# Designing a minibinder against Thermotoga TsaE

The target is TsaE, a tRNA threonylcarbamoyladenosine biosynthesis protein from Thermotoga: MTVAKFRGLDETNLKELGKTLVKYLRGRETLVLVGELGSGKTTFVKGMVGGMGLNEDVVRSPTFTLMNVYVGRITIYHLDLYRLEKPDFLLFDVESLIEEDEGVIVVEWGDLYENFWPESSIRVKIEIESENERTVTLEIPEEVNYLVEAVREFEEKVQGS

The starting binder has 63 residues: MRGKMTREEARERAEEAKEAFMEAQERFRRKAERGEATDEDYQEFFSQFRIFIRRLREYQRAR

Predicted complex (target, then binder):
Amino acid sequence: MTVAKFRGLDETNLKELGKTLVKYLRGRETLVLVGELGSGKTTFVKGMVGGMGLNEDVVRSPTFTLMNVYVGRITIYHLDLYRLEKPDFLLFDVESLIEEDEGVIVVEWGDLYENFWPESSIRVKIEIESENERTVTLEIPEEVNYLVEAVREFEEKVQGS
Amino acid sequence: MRGKMTREEARERAEEAKEAFMEAQERFRRKAERGEATDEDYQEFFSQFRIFIRRLREYQRAR
């Protein structure tokens, strides 16, 4: 388990983190986004989608749609479990995607179902420090240790600012 | 004599399934916002999702 922590991130930095991370994804990862309402989970996903060269403005929180699908170099299934009333309908299909290595799962409020996600899941914790300041903690399991290169690249970008 | 599905045909089928999925998603969203989504609404939504994902996979494998 590798743990990386970035303090003092604004909205631009948060998008850049998502943009940098997506470059290293192989198209079969699960990312569990943890944070309060308004912490920046969807902003992080906008960075990922923009990093694939897609229009990030199509990214919206899928709170009521449950799932949005972004198709680029990899396929991202962007989930939001906040208002999920009937979990079996969604989680059955999500489990199938995970088992078949069929795309990247990025789930907001996935900590509501902590035992569902594989142990190889990346945790992205976004904490509000102030109006324009976030602390992000990345927990990168050994199974996806190749993502440590994204951490190194982002460290250079933030320090080079 | 029958040709296999071309990459272009697979792309068109995936786009049609995507549109159907997005329409089902919008119907579901409107009901979910009102707290009125039923088991049948969930089933319709995920039925269209599965069709879309199958067609997307067919297109990607046609590369």

The binder meets TsaE with two helices. The first lies against the target's F64–L66 loop. The second reaches strand residues M67, V69, V71 and Y77, a helix carrying F89, L90, D93 and L97, and the acidic pair E100 and E102.

Every structure and binding effect here is a computational prediction, not a measurement. Each design mutates the current lead, initially the starting binder. Mutations always belong to the binder.

## E33L

Introduce E33L and predicted binding declines. Both side chains rest against the target's F64 from the first helix, so the contacts don't explain the loss.

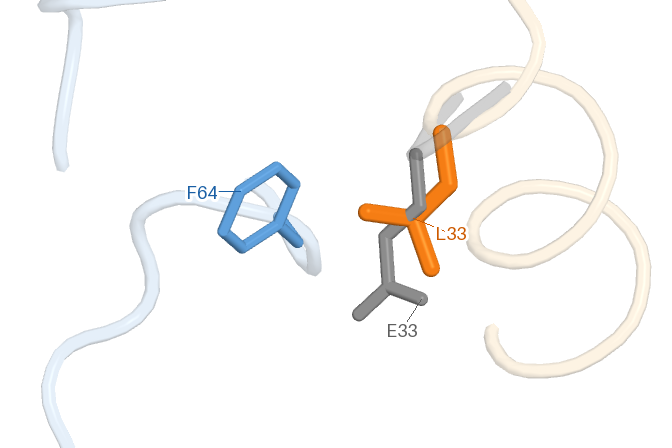
E33L beside F64, with the old side chain gray, the new one orange and target residues blue. The close-ups each come from a single predicted structure, whose polar contacts are dashed; the description keeps to bonds found in a majority of the models.

## Y42R

Relative to the current lead, Y42R weakens the modelled association. The second-helix tyrosine lies against the target's K86 and F89, whereas arginine only grazes F64 in a shifted pose. Binder K18 gains a salt bridge to target E102, but binder Q25 and F28 lose their hold on the target's T65–M67 stretch. The ring probably helps seat the helix.

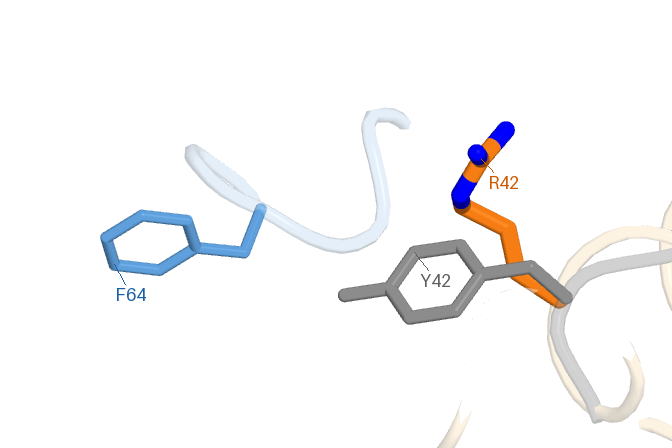
Y42R and target F64, with the old binder laid onto the new pose.

## A32Y and E33L

With A32Y and E33L together, TsaE is predicted to find this binder a much looser partner. The original alanine just brushes the target's F64, and the variant cannot be placed reliably. E33L is unfavorable alone, but the tyrosine's own effect remains unclear.

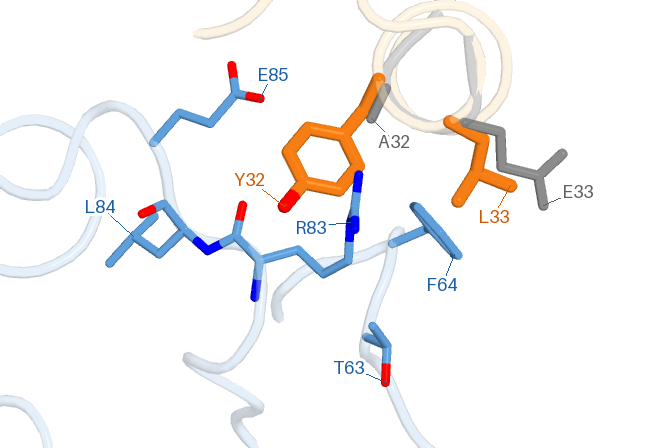
A32Y and E33L laid onto the earlier pose, near target F64, R83, L84 and E85.

## F46M

The computed affinity of the F46M variant comes out far behind. The phenylalanine nestles among the target's L66, F89 and L90, and with methionine the binder's placement becomes uncertain. In this setting, a flexible chain may be a poor substitute for a broad ring.

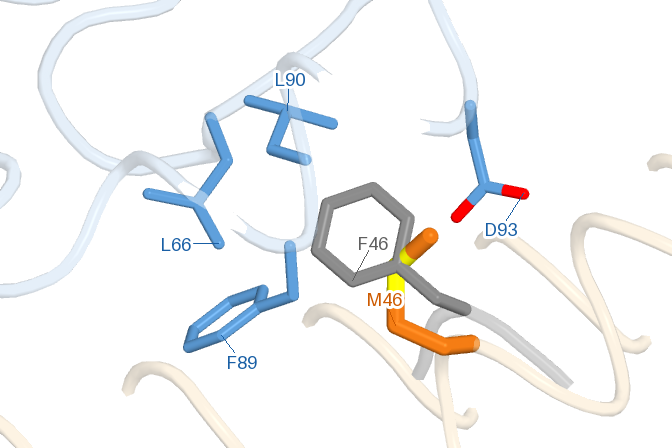
F46M with target L66, F89, L90 and D93.

## R50E

R50E brings a steep drop in predicted binding. The second-helix arginine forms a salt bridge with the target's D93. Glutamate would put like charges together, a plausible reason why no dependable pose emerges.

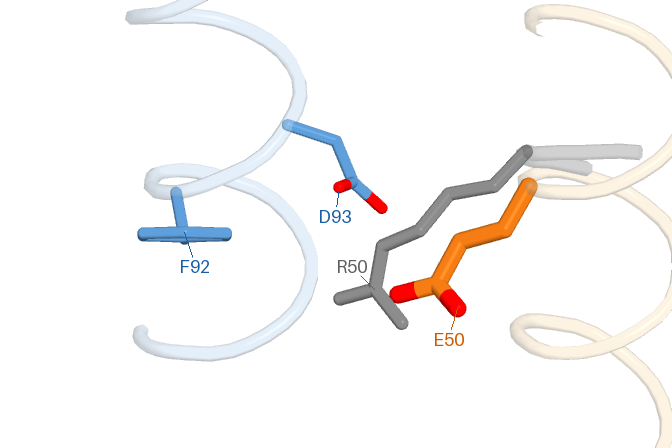
R50E beside target F92 and D93.

## A32I and I53F

Compared with the lead, A32I plus I53F greatly weakens the modelled association. The original residues lie near the target's F64 and against its Y77, respectively. Both replacements add bulk and might crowd the interface, but the pose is uncertain and neither is tested alone.

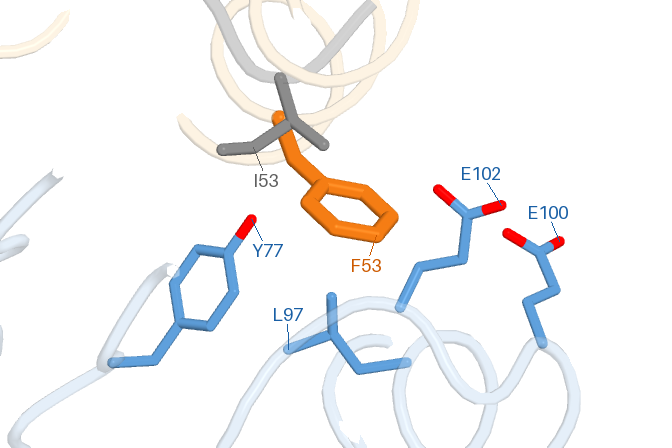
I53F with target Y77, L97, E100 and E102.

## R50N

Build in R50N and the binder is expected to hold more loosely. Neutral asparagine cannot keep the salt bridge to the target's D93, and the pose is again doubtful. The loss is milder than with glutamate, as one might expect from removing an attraction without adding repulsion.

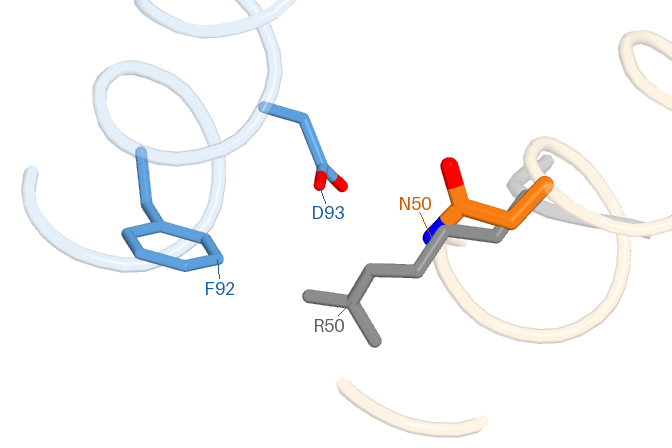
R50N beside target F92 and D93.

## R57M

In predicted affinity, R57M trails the lead. Late in the second helix, the arginine pairs with the target's E100 and E102. Methionine still touches E102 but forms neither salt bridge. Binder R61 picks up E100, apparently without making up the difference.

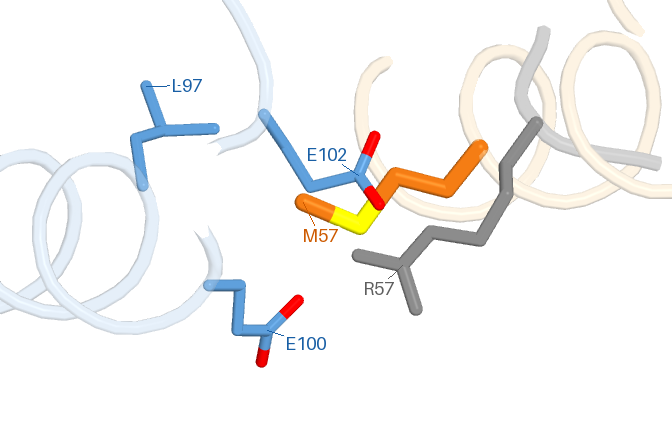
R57M with target L97, E100 and E102.

## L56I

Introduce L56I and computed binding falls. Leucine sits against the target's V71, while isoleucine only skims it and its strand neighbors. Binder I53 also trades target Y77 for L97. Branching closer to the backbone seems to fit this surface less well.

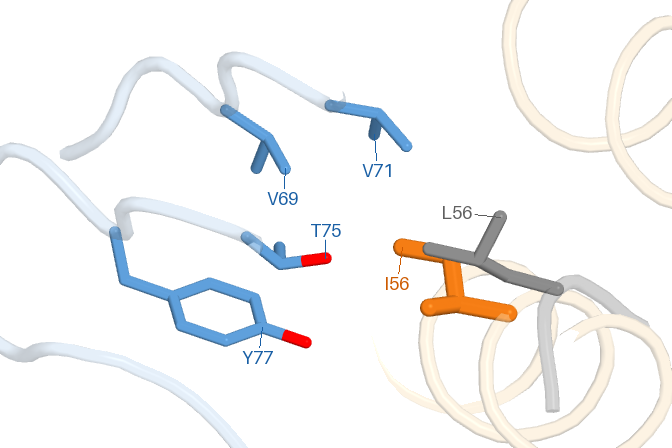
L56I with target V69, V71, T75 and Y77.

## Y42E

Against the lead, Y42E sharply weakens the predicted association. The tyrosine's contacts with target K86 and F89 give way to an unreliable pose. Both charges have now fared poorly here, suggesting that the aromatic surface matters more than pairing with the lysine.

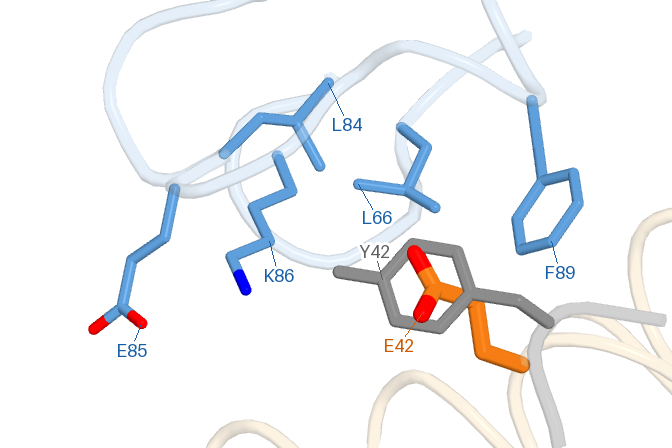
Y42E with target L66, K86 and F89.

## F49H and R61Y

Add F49H and R61Y, and the binder is modelled as a far looser partner. Its F49 sits centrally against the target's M67, Y77, D93 and L97, while R61 hardly reaches E102. A polar histidine in that largely oily patch is the likelier problem, but the pose is uncertain and the mutations are not separated.

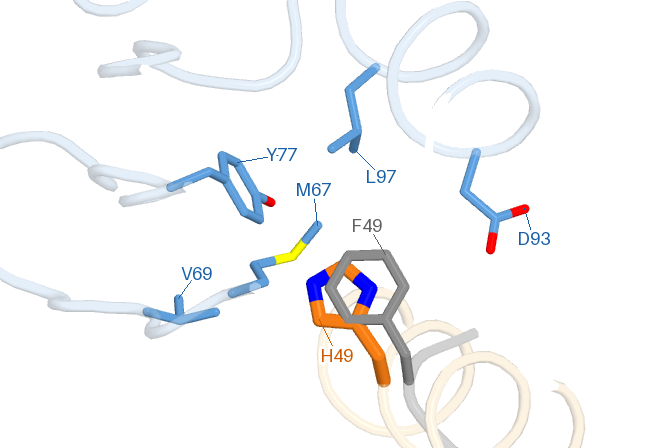
F49H with target M67, Y77, D93 and L97.

## F21M

The expected affinity of F21M falls short of the lead's. This first-helix ring lightly touches the target's M67 and V69, and methionine grazes only V69. Binder Y42, F45 and L56 each lose a contact too, so the ring may support the wider fit.

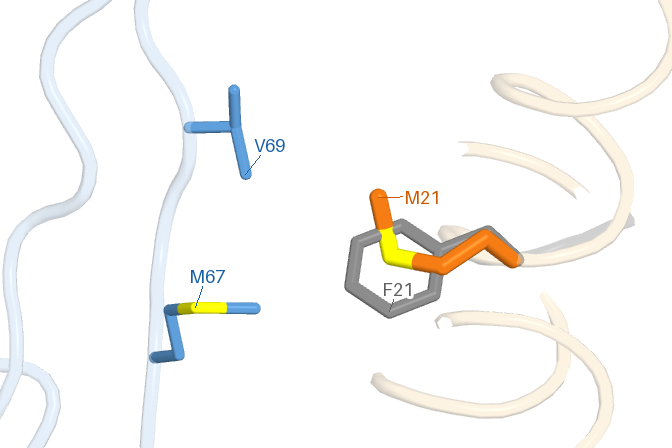
F21M beside target M67 and V69.

## F45A

F45A lowers predicted binding. The phenylalanine presses on the target's L66 from the second helix, and alanine scarcely reaches it. Binder Q25 gains packing and a backbone hydrogen bond there, but the missing hydrophobic surface probably counts for more.

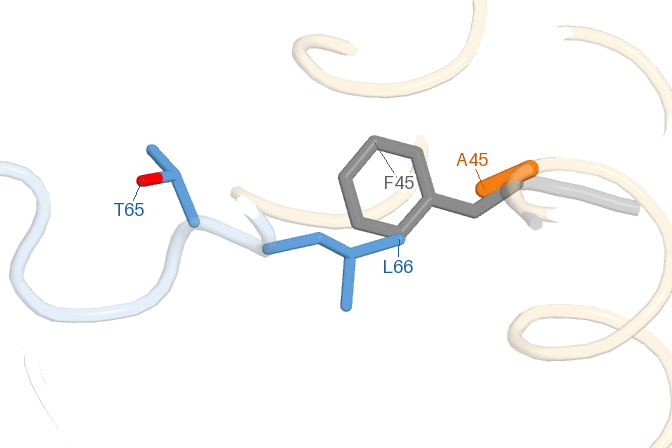
F45A beside target T65 and L66.

## E33M and R50T

Relative to the lead, E33M with R50T greatly weakens the computed association and leaves the pose unresolved. The pair replaces a contact with the target's F64 and removes the charge facing D93. Both positions have suffered from single mutations, so either could contribute.

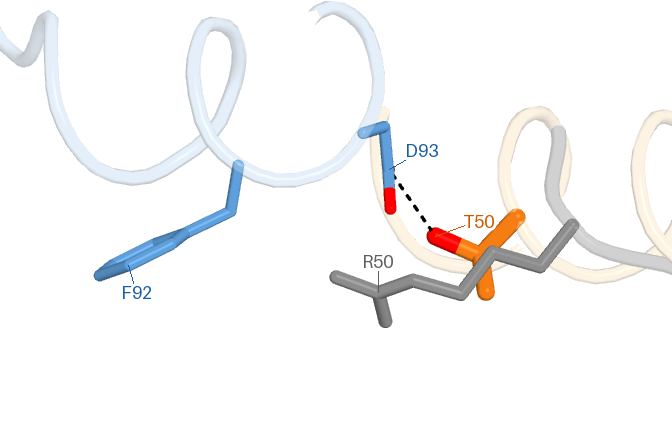
R50T beside target F92 and D93.

## A32Y and F46M

Combine A32Y with F46M and TsaE is predicted to find a tighter partner, which becomes the current lead. Where alanine barely reached the target's F64, tyrosine lies against L84 and hydrogen-bonds to the backbone of E85. Residue 46 leaves the target's L66, F89 and L90 for D93.

The pose shifts. Binder K18 and R29 gain hydrogen bonds to the backbones of target V69 and F64, while binder E33 loses F64 and D39 loses K86. F46M fares badly alone, so the tyrosine makes the difference in that background, perhaps by anchoring a pose that suits methionine. Whether A32Y would help alone is unknown.

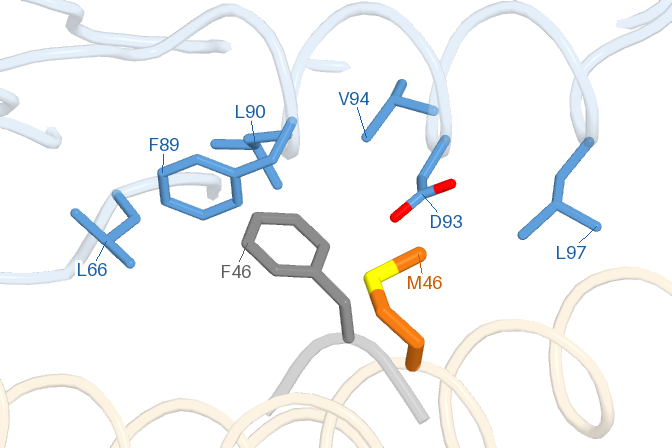
F46M with target L66, F89, L90, D93 and L97.

## Q25M and R57M

The modelled affinity of Q25M plus R57M lands far behind the new lead, with no trustworthy pose. In that lead, Q25 hydrogen-bonds to the backbone of target T65 and M67. R57 does the same with target L97 and forms a salt bridge with E102. Methionine side chains cannot replace these polar links, though each mutation's share is unknown.

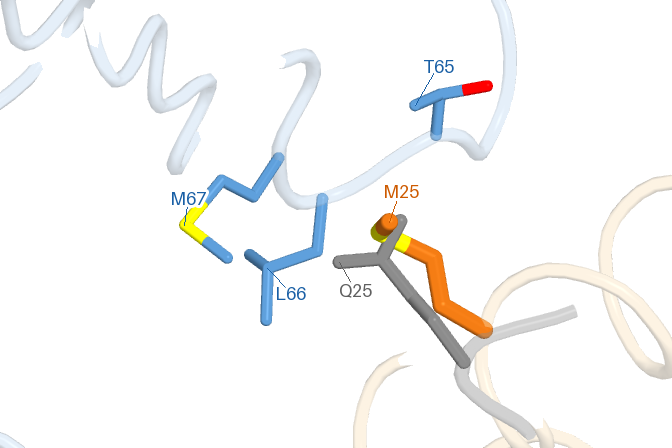
Q25M with target T65, L66 and M67.

## R29V

Introduce R29V and predicted binding improves greatly, making this the current lead. The first-helix arginine touches the target's T65 and L66 and hydrogen-bonds to the F64 backbone. Valine gives up that bond and settles against F64 and L66. Binder R30 now reaches F64 too, and Q25 gains a hydrogen bond to the target's L66 backbone. A compact hydrophobic residue probably lets the helix fit this loop more snugly.

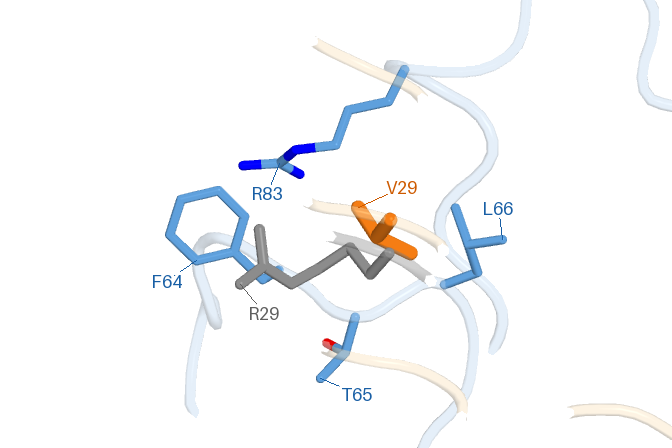
R29V with target F64, T65, L66 and R83.

## What TsaE wants from a binder

The best design carries R29V, A32Y and F46M: MRGKMTREEARERAEEAKEAFMEAQERFVRKYERGEATDEDYQEFMSQFRIFIRRLREYQRAR

It is predicted to bind far better than the starting binder, with a confidently modelled interface.

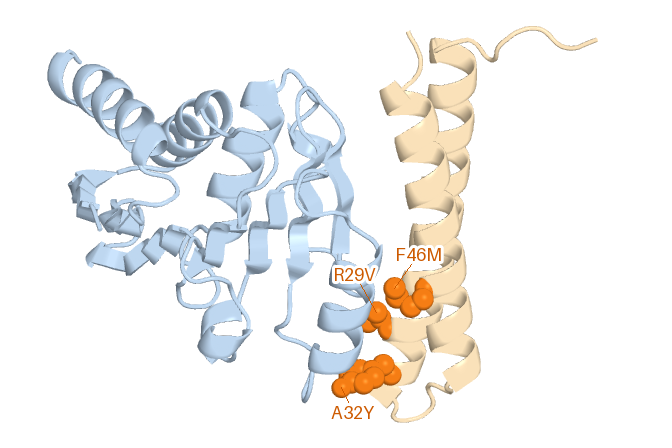
The final complex, with the target pale blue, the binder pale orange and the changed side chains as orange spheres.

On the binder's first helix, the predictions favor a compact hydrophobic residue at 29 against the target's F64 and L66, and tyrosine at 32, paired with methionine at 46, reaching the target's L84 and E85. They also favor keeping F21 and E33, which ends up in a salt bridge with target R83. Q25 supplies backbone hydrogen bonds, although it is never changed alone.

On the second helix, they favor aromatic residues at 42 and 45, leucine at 56 against target V71, and arginine at 57 near target E102. Binder F49 and I53 cover the patch around target Y77, though the evidence for keeping them comes from double mutants. Arginine is also preferred at 50, but those tests use the starting pose, and it finally rests on target L97 rather than pairing with D93.

The changes to avoid, by these predictions, are a charge at 42, a smaller side chain at 45, loss of positive charge at 50 or 57, and methionine at 46 without its partner tyrosine at 32.